A tryptophan lies on a strand of the cyanobacterial ribosomal protein S18-alanine N-acetyltransferase, offering its broad indole ring to a binder. Around it are an isoleucine, a leucine, a histidine and several charged side chains. The binder studied here is a 64-residue miniprotein that meets this site with two helices, the loop between them and a pair of strands. Every structure and outcome below is computed, from an assessment of the interface in a predicted complex, and none is measured.

Target sequence: MADVPALVELDRRSLGGLWSAAGYCREIDSPNSCLRVLNHRSQADRLEPSTATIEAIDRLGLGCYWAILDEAHITVLGIDPRYQRRGLGRWLLIQLLEEACQRGLTRATLEVRPSNPVALHLYQSFGFEVLGHRKRYYPDGEDALILWQNSLKTTTFQENLSHRRTAAAAQLAQQGWQIVGQKDVANRT

Starting binder: SQREAIRRYIKEVIAELERARDAGRLTPALERQYELLREILDGGVDEDLYEYDPETKRVRRKPQ

This is the structural model for those sequences.
């Protein structure tokens, strides 16, 4: 069971408080959602002769989509600000898209602020294209760009995604990250 | 029937989306999907476009 309070705190730090504890509980239990959490595991320094090493687990990032009909609606993709710009967001996006492909979904959609060029370039590098926008969606009056990747079932997309996974894993390894499972990353710094 | 199964799926997803809206969690992507599902339900389910898979318990758009 994911640690919901830790997810809420990560959400606050990375997304500005998008979802409540009840929201994350529902996502964990929903058969139509995919939730992925990146964890950083470290060892606590305190040992006693009769006790095991105590591990500390920190939440580095989270991603979520809802599978509705044949679409993956990416609703959350956030990385702890202390760990941004290291390829972890790209890694999470790859995990979500691979799961969507495994479910047999045909497309993925999401929204992004036009004023967030880093996220926009990331999504466009995966072949997302601007479909449209929602005027004045965000509280500050900024429009939301609606992006669409229509080709999840094509061999071309899936082969490219596989190559991107390999490249992203190599980049993370060069930075000293070790991928211990699909959703875990061990920092060796 | 297929139509009845499709309608049940859509109603269940709509209920989940309404709970998300009540909790302040409805994003633009989910809002767009909510509007689409409402339109499908109100306009009648087209079995030429959608099918229900009892193994996965999901509805999908048929290949074009």
């Amino acid at each position: 069971m994911a640690d919901v309070p830790a997810l809420v705190e990560l959400d606050r730090r990375s997304l500005g408080g998008l979802w409540s504890a009840a929201g994350y509980c529902r996502e964990i239990d929903s058969p139509n959602s995919c939730l992925r959490v990146l964890n950083h595991r470290s060892q606590a320094d305190r040992l006693e002769p009769s006790t095991a090493t105590i591990e500390a687990i920190d939440r580095l990032g989270l991603g979520c989509y809802w599978a509705i009909l044949d679409e993956a609606h990416i609703t959350v993709l956030g990385i702890d600000p202390r760990y941004q710009r290291r390829g972890l967001g790209r890694w999470l996006l790859i995990q979500l898209l691979e799961e969507a492909c495994q479910r047999g979904l045909t497309r993925a959609t999401l929204e992004v602020r036009p004023s967030n060029p880093v996220a926009l370039h990331l999504y466009q590098s995966f072949g997302f294209e601007v479909l449209g926008h929602r005027k004045r969606y965000y509280p500050d009056g900024e429009d939301a760009l609606i992006l669409w990747q229509n080709s999840l079932k094509t061999t071309t997309f899936q082969e490219n995604l596989s190559h991107r996974r390999t490249a992203a894993a190599a980049q993370l390894a060069q930075q000293g990250w070790q991928i211990v499972g699909q959703k875990d990353v061990a920092n060796r710094t | 029937s297929q139509r009845e199964a499709i309608r049940r799926y859509i109603k269940e997803v709509i209920a989940e989306l309404e709970r998300a809206r009540d909790a302040g969690r409805l994003t633009p992507a989910l809002e767009r999907q909510y509007e689409l599902l409402r339109e499908i339900l109100d306009g009648g389910v087209d079995e030429d476009l959608y099918e229900y898979d009892p193994e996965t318990k999901r509805v999908r758009r048929k290949p074009q």

## Positions 28 and 29

The first mutant changes the binder's proline 28 to alanine and alanine 29 to glycine, and it scores above the starting design. Both residues sit at the beginning of the second helix. Pro28 rests against the target's Glu111 and Tyr137. Ala28 keeps these contacts, adds Arg134, and makes backbone hydrogen bonds to Arg134 and Tyr137. Gly29 retains the backbone hydrogen bond that Ala29 makes to Glu111.

Elsewhere, the binder's Ala20 and Thr27 meet the target's Trp66 and Thr75 respectively, while its Tyr50 leaves the target's Leu69. This comparison cannot divide the credit between the substitutions. Both are carried forward, and the mutant becomes the current lead.

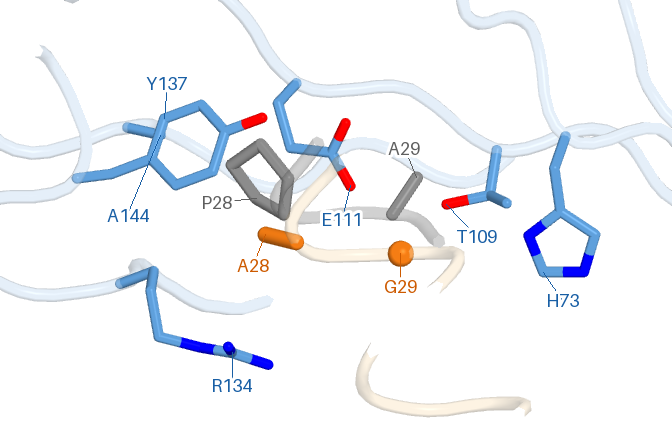
Proline 28 to alanine and alanine 29 to glycine, with old side chains in gray, new ones in orange and target residues, including Glu111, Arg134 and Tyr137, in blue. Throughout, dashed lines are the polar contacts of just the one model drawn; the text follows the consensus of the predictions, so the two can differ.

## Position 13

Changing valine 13 to tyrosine lowers predicted affinity relative to the current lead. Val13, on the first helix, lies against the target's Ile68, a pairing of two compact, branched hydrocarbons. The mutant cannot be placed reliably on the target, so its contacts are unknown. A phenol ring may simply be too large for the space.

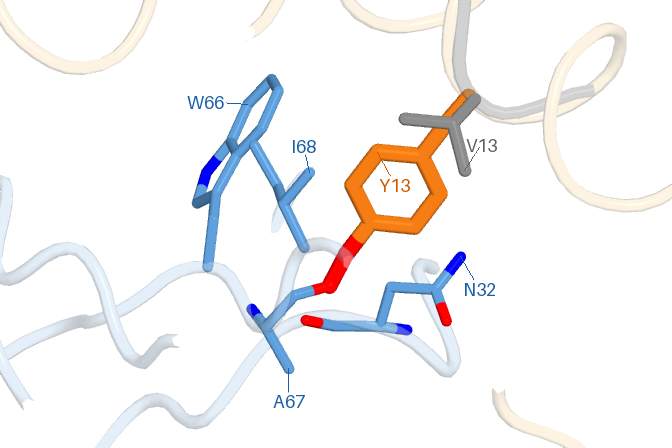
Valine 13 to tyrosine, near the target's Trp66, Ala67 and Ile68.

## Positions 9 and 33

With tyrosine 9 changed to aspartate and glutamine 33 to leucine, computed binding goes down sharply. In the current lead, Tyr9 on the first helix touches the target's Leu69 and hydrogen bonds to its backbone. Gln33 on the second helix contacts the target's Ile68 and His73 and hydrogen bonds to Glu71. Aspartate is much shorter than tyrosine, and leucine has no polar side-chain group. The mutant yields no trustworthy model of the complex, and either substitution could be responsible.

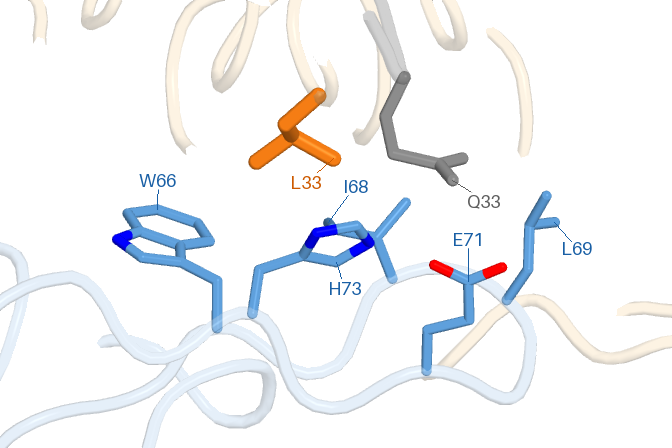
Glutamine 33 to leucine, among the target's Ile68, Leu69, Glu71 and His73.

## Positions 9 and 13

A mutant combining tyrosine 9 to methionine with valine 13 to tyrosine scores far below the current lead. Its position on the target is uncertain. The drop is larger than with Tyr13 alone, which suggests that Met9 adds a cost. Methionine could still offer a nonpolar surface to the target's Leu69, but it lacks a hydroxyl to bond with the backbone there.

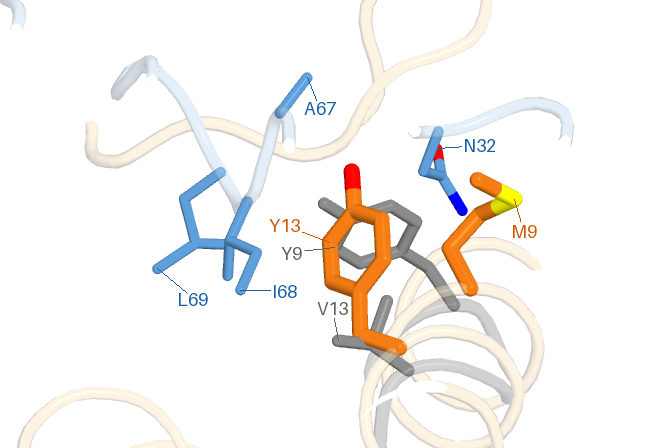
Valine 13 to tyrosine and tyrosine 9 to methionine, beside the target's Ile68 and Leu69.

## Position 30

Leucine 30 to asparagine gives a much lower predicted affinity. Leu30 projects from the second helix onto the target's Trp66, His73 and Thr75. No dependable arrangement emerges for the mutant. Asparagine is close to leucine in size, so polarity is the likely problem: an amide pressed against these rings would give up water without an assured hydrogen-bonding partner.

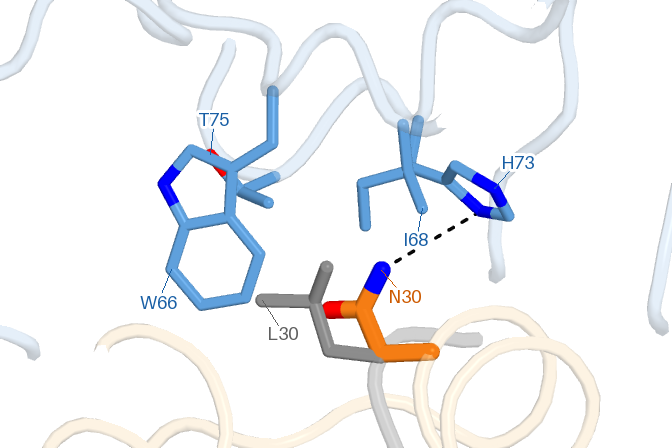
Leucine 30 to asparagine, facing the target's Trp66, His73 and Thr75.

## Position 60

Replacing arginine 60 with methionine leaves computed binding about level. Arg60, on the second strand, touches the target's Asp70 and lies near the similarly charged Lys153. Met60 removes that like-charge pairing, stays against Asp70 and reaches the target's Gly104 and Leu105. The extra contact brings no evident benefit, and Arg60 stays.

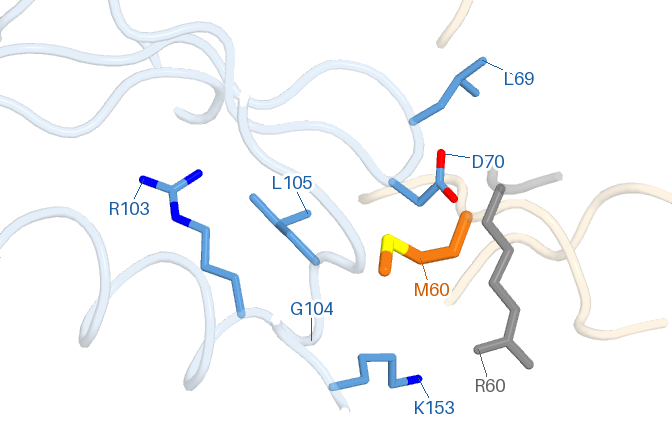
Arginine 60 to methionine, with the target's Asp70, Gly104, Leu105 and Lys153.

## Position 17

When leucine 17 becomes lysine, the mutant scores well below the current lead. Leu17, on the first helix, spans the target's Trp66 and Ile68. The prediction finds no convincing placement for the mutant. Lysine probably suits this nonpolar patch poorly because it trades a branched hydrocarbon tip for a charge that is costly to bury.

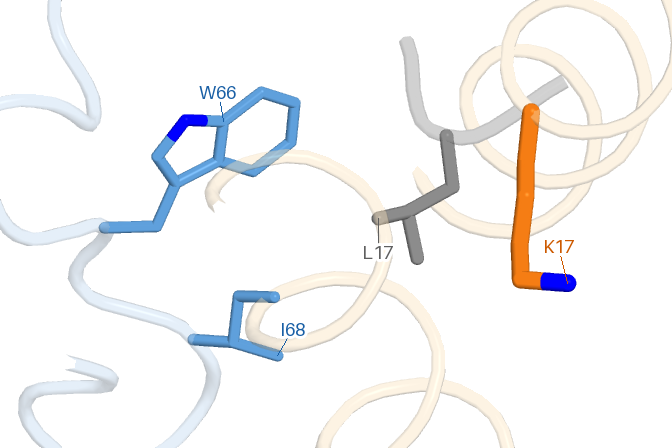
Leucine 17 to lysine by the target's Trp66 and Ile68, with the mutant laid onto the earlier design's pose.

## Positions 9 and 25

Tyrosine 9 to glutamate, together with arginine 25 to glutamate, lowers predicted affinity. Arg25, in the loop between the helices, touches the target's Trp19 and Gly23 and forms a salt bridge with Glu27, although it also lies near Arg26. Reversing its charge could set it against Glu27, while Glu9 gives up the ring that meets the target's Leu69. The complex is too uncertain to show either effect, and the two cannot be separated.

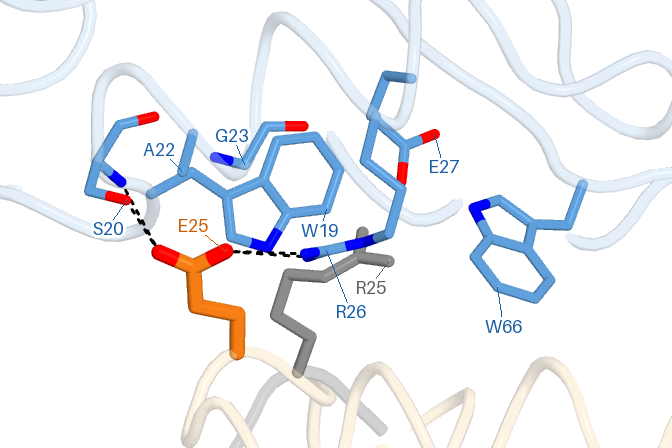
Arginine 25 to glutamate, near the target's Trp19, Gly23, Arg26 and Glu27.

## Position 31

Shortening glutamate 31 to aspartate makes little difference to computed binding. Glu31, on the second helix, forms a salt bridge with the target's Arg134, whereas Asp31 holds no consistent contact. The bridge therefore seems to contribute little, as is common when water competes for both charges. The current lead keeps Glu31.

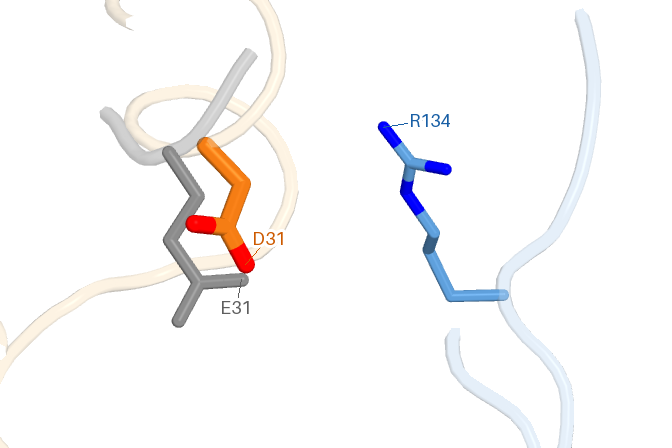
Glutamate 31 to aspartate, opposite the target's Arg134.

## Position 50

Substituting tyrosine 50 to arginine sends computed binding far down, and the mutant has no reliable bound position. Tyr50, on the first strand, makes no persistent target contact in the current lead, so the contacts do not explain the result. It does touch the target's Leu69 in the starting design, and it may help support this part of the binder's fold.

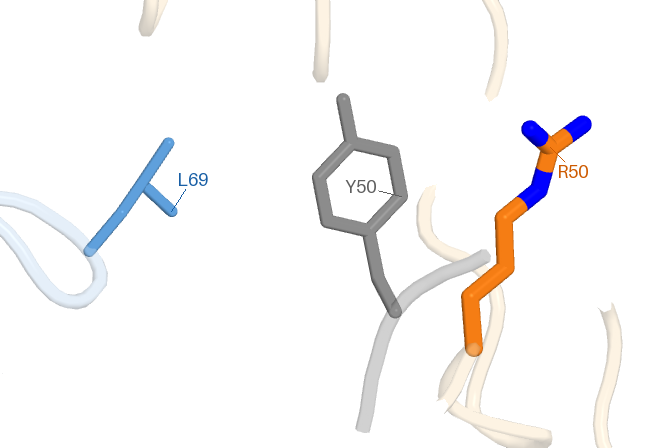
Tyrosine 50 to arginine near the target's Leu69, with the mutant laid onto the earlier design's pose.

## Positions 25 and 33

The mutant with arginine 25 to tyrosine and glutamine 33 to arginine scores about the same as the current lead. Tyr25 gives up the arginine's contacts, including the salt bridge to the target's Glu27, and settles against Leu18. Arg33 still touches the target's Ile68 and His73, and turns the hydrogen bond with Glu71 into a salt bridge. The effects may both be small or may cancel. Neither substitution is kept.

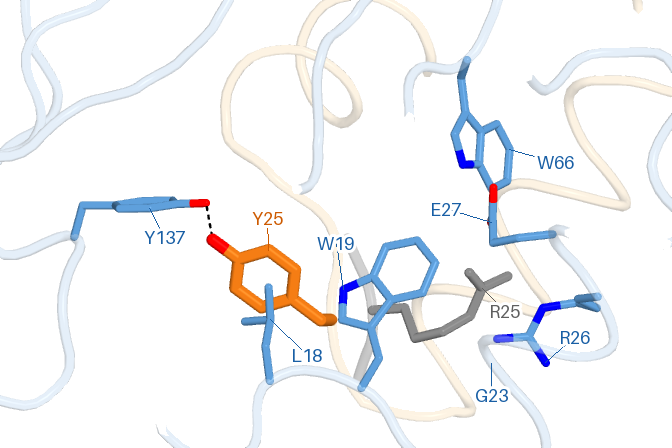
Arginine 25 to tyrosine, with the target's Leu18, Trp19, Arg26 and Glu27.

## Position 17 again

For leucine 17 to alanine, predicted affinity is far lower. The model no longer settles on a credible complex. Alanine introduces no charge, but its methyl group can hardly span the target's Trp66 and Ile68. Together with the lysine mutant, this suggests that the position needs both nonpolar character and enough bulk.

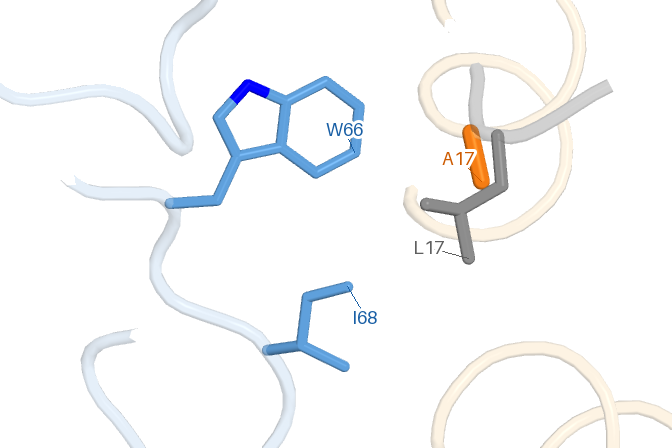
Leucine 17 to alanine, over the target's Trp66 and Ile68.

## Position 28

Returning alanine 28 to proline makes computed binding go up greatly. Proline loses the backbone hydrogen bonds to the target's Arg134 and Tyr137, but still rests on both residues and on Glu111, and its ring also reaches Ile146. That added nonpolar contact, along with proline's rigidity at the start of a helix, may account for the gain.

This mutant becomes the current lead. It differs from the starting binder only by Gly29, so the earlier improvement is best attributed to the glycine. Removing a methyl group may ease the approach to the target's Glu111, although the same backbone hydrogen bond forms with either residue.

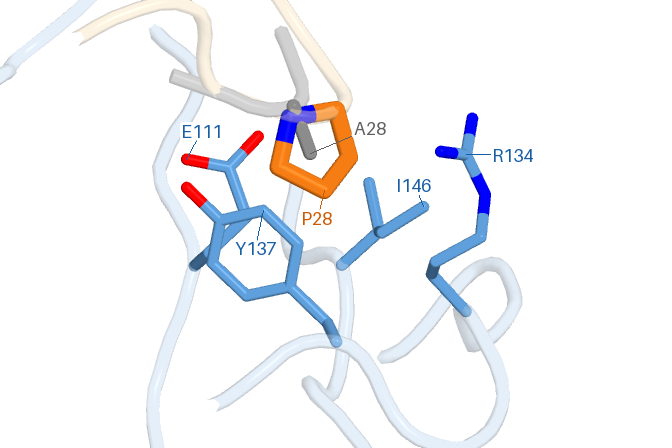
Alanine 28 to proline, amid the target's Glu111, Arg134, Tyr137 and Ile146.

## Position 30 again

Leucine 30 to methionine scores below the current lead. Leu30 now touches the target's Trp66 and His73. Met30 keeps Trp66 but exchanges His73 for Thr75, and the binder's Gln33 also loses a hydrogen bond to His73 while gaining one to the backbone of Ile68. Methionine costs less than asparagine did, consistent with a need for nonpolar character, but leucine's branched shape appears to fit better.

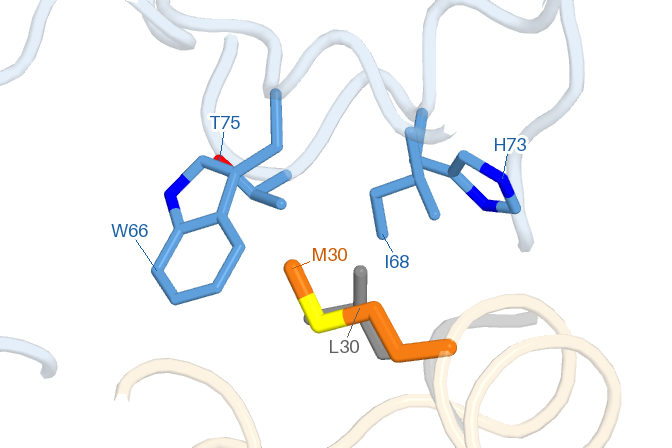
Leucine 30 to methionine, against the target's Trp66, His73 and Thr75.

## Positions 17 and 25

Predicted affinity is lower when leucine 17 changes to phenylalanine and arginine 25 to asparagine. Phe17 still meets the target's Trp66 and Ile68, and Asn25 forms hydrogen bonds with its Trp19, Gly23 and Glu27. However, the binder's Val13 parts from Ile68, and its Pro28 from Glu111 and Arg134. The new hydrogen bonds apparently fail to offset the disturbed packing, though neither substitution can be singled out.

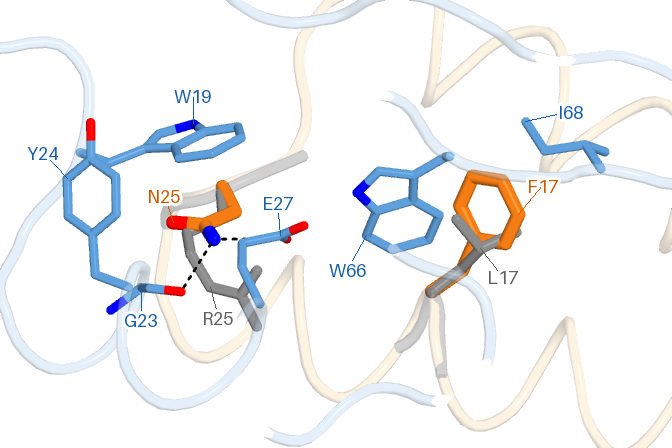
Arginine 25 to asparagine and leucine 17 to phenylalanine near the target's Trp19, Glu27, Trp66 and Ile68, with the old binder laid onto the new pose.

## Positions 17 and 26

Pairing leucine 17 to tyrosine with leucine 26 to threonine brings computed binding down steeply. Tyr17 retains the target's Trp66 but loses Ile68. In the loop, Leu26 only grazes the target's Tyr137, while Thr26 makes a backbone hydrogen bond to it. The binder's Arg32 also loses its salt bridge to the target's Glu71. A poor fit for tyrosine would agree with the other mutants at position 17, but Thr26 may contribute too.

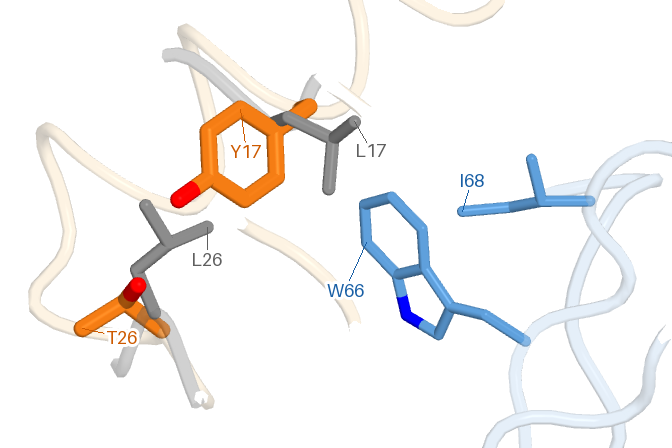
Leucine 17 to tyrosine and leucine 26 to threonine, shown with the target's Trp66 and Ile68.

## Position 33

Glutamine 33 to leucine, on its own, raises predicted affinity. Gln33 touches the target's Ile68 and His73 and hydrogen bonds to Glu71 and His73. Leu33 gives up both bonds and lies against Ile68 and Glu71, while the binder's Thr27 takes up a hydrogen bond to His73. Leucine plausibly extends the nonpolar cover over Ile68, with His73 still finding a polar partner.

The mutant becomes the current lead. It also points to Asp9 as the likelier cause of the earlier drop involving Leu33, although that mutant had alanine at position 28.

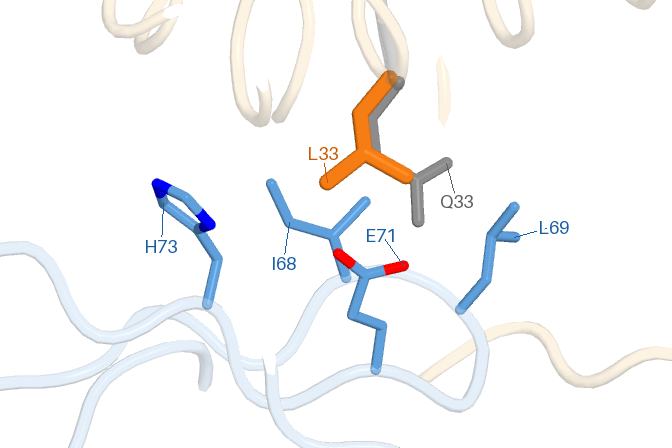
Glutamine 33 to leucine, beside the target's Ile68, Glu71 and His73.

## What the target favors

The best design overall carries two substitutions, alanine 29 to glycine and glutamine 33 to leucine. It scores far above the starting binder, and its interface is predicted with confidence.

Final binder: SQREAIRRYIKEVIAELERARDAGRLTPGLERLYELLREILDGGVDEDLYEYDPETKRVRRKPQ

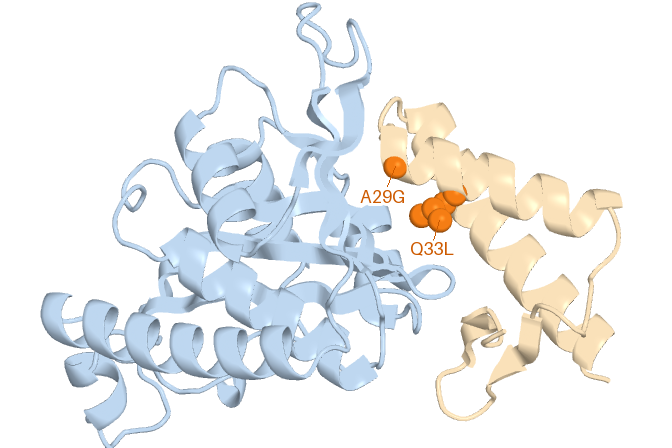
The whole final complex, with the target in pale blue, the binder in pale orange and the side chains that differ from the start as orange spheres.

The predictions favor closely fitted aliphatic side chains over the target's Trp66 and Ile68: valine at binder position 13 and leucine at 17, 30 and 33. At the start of the second helix they favor Pro28, against the target's Tyr137 and Ile146, followed by Gly29, whose backbone bonds to Glu111. They also support keeping the binder's Tyr9, bonded to the backbone of the target's Leu69, and its Tyr50. Tyr9 was only ever replaced alongside another residue, so the evidence for it is less direct.

The changes to avoid are a charge or a very small side chain at 17, a polar or unbranched one at 30, a large ring at 13, arginine at 50 and probably aromatic rings at 17. Positions 31 and 60 appear more tolerant. Across this site, predicted affinity tends to follow well-fitted nonpolar packing more closely than added hydrogen bonds or salt bridges.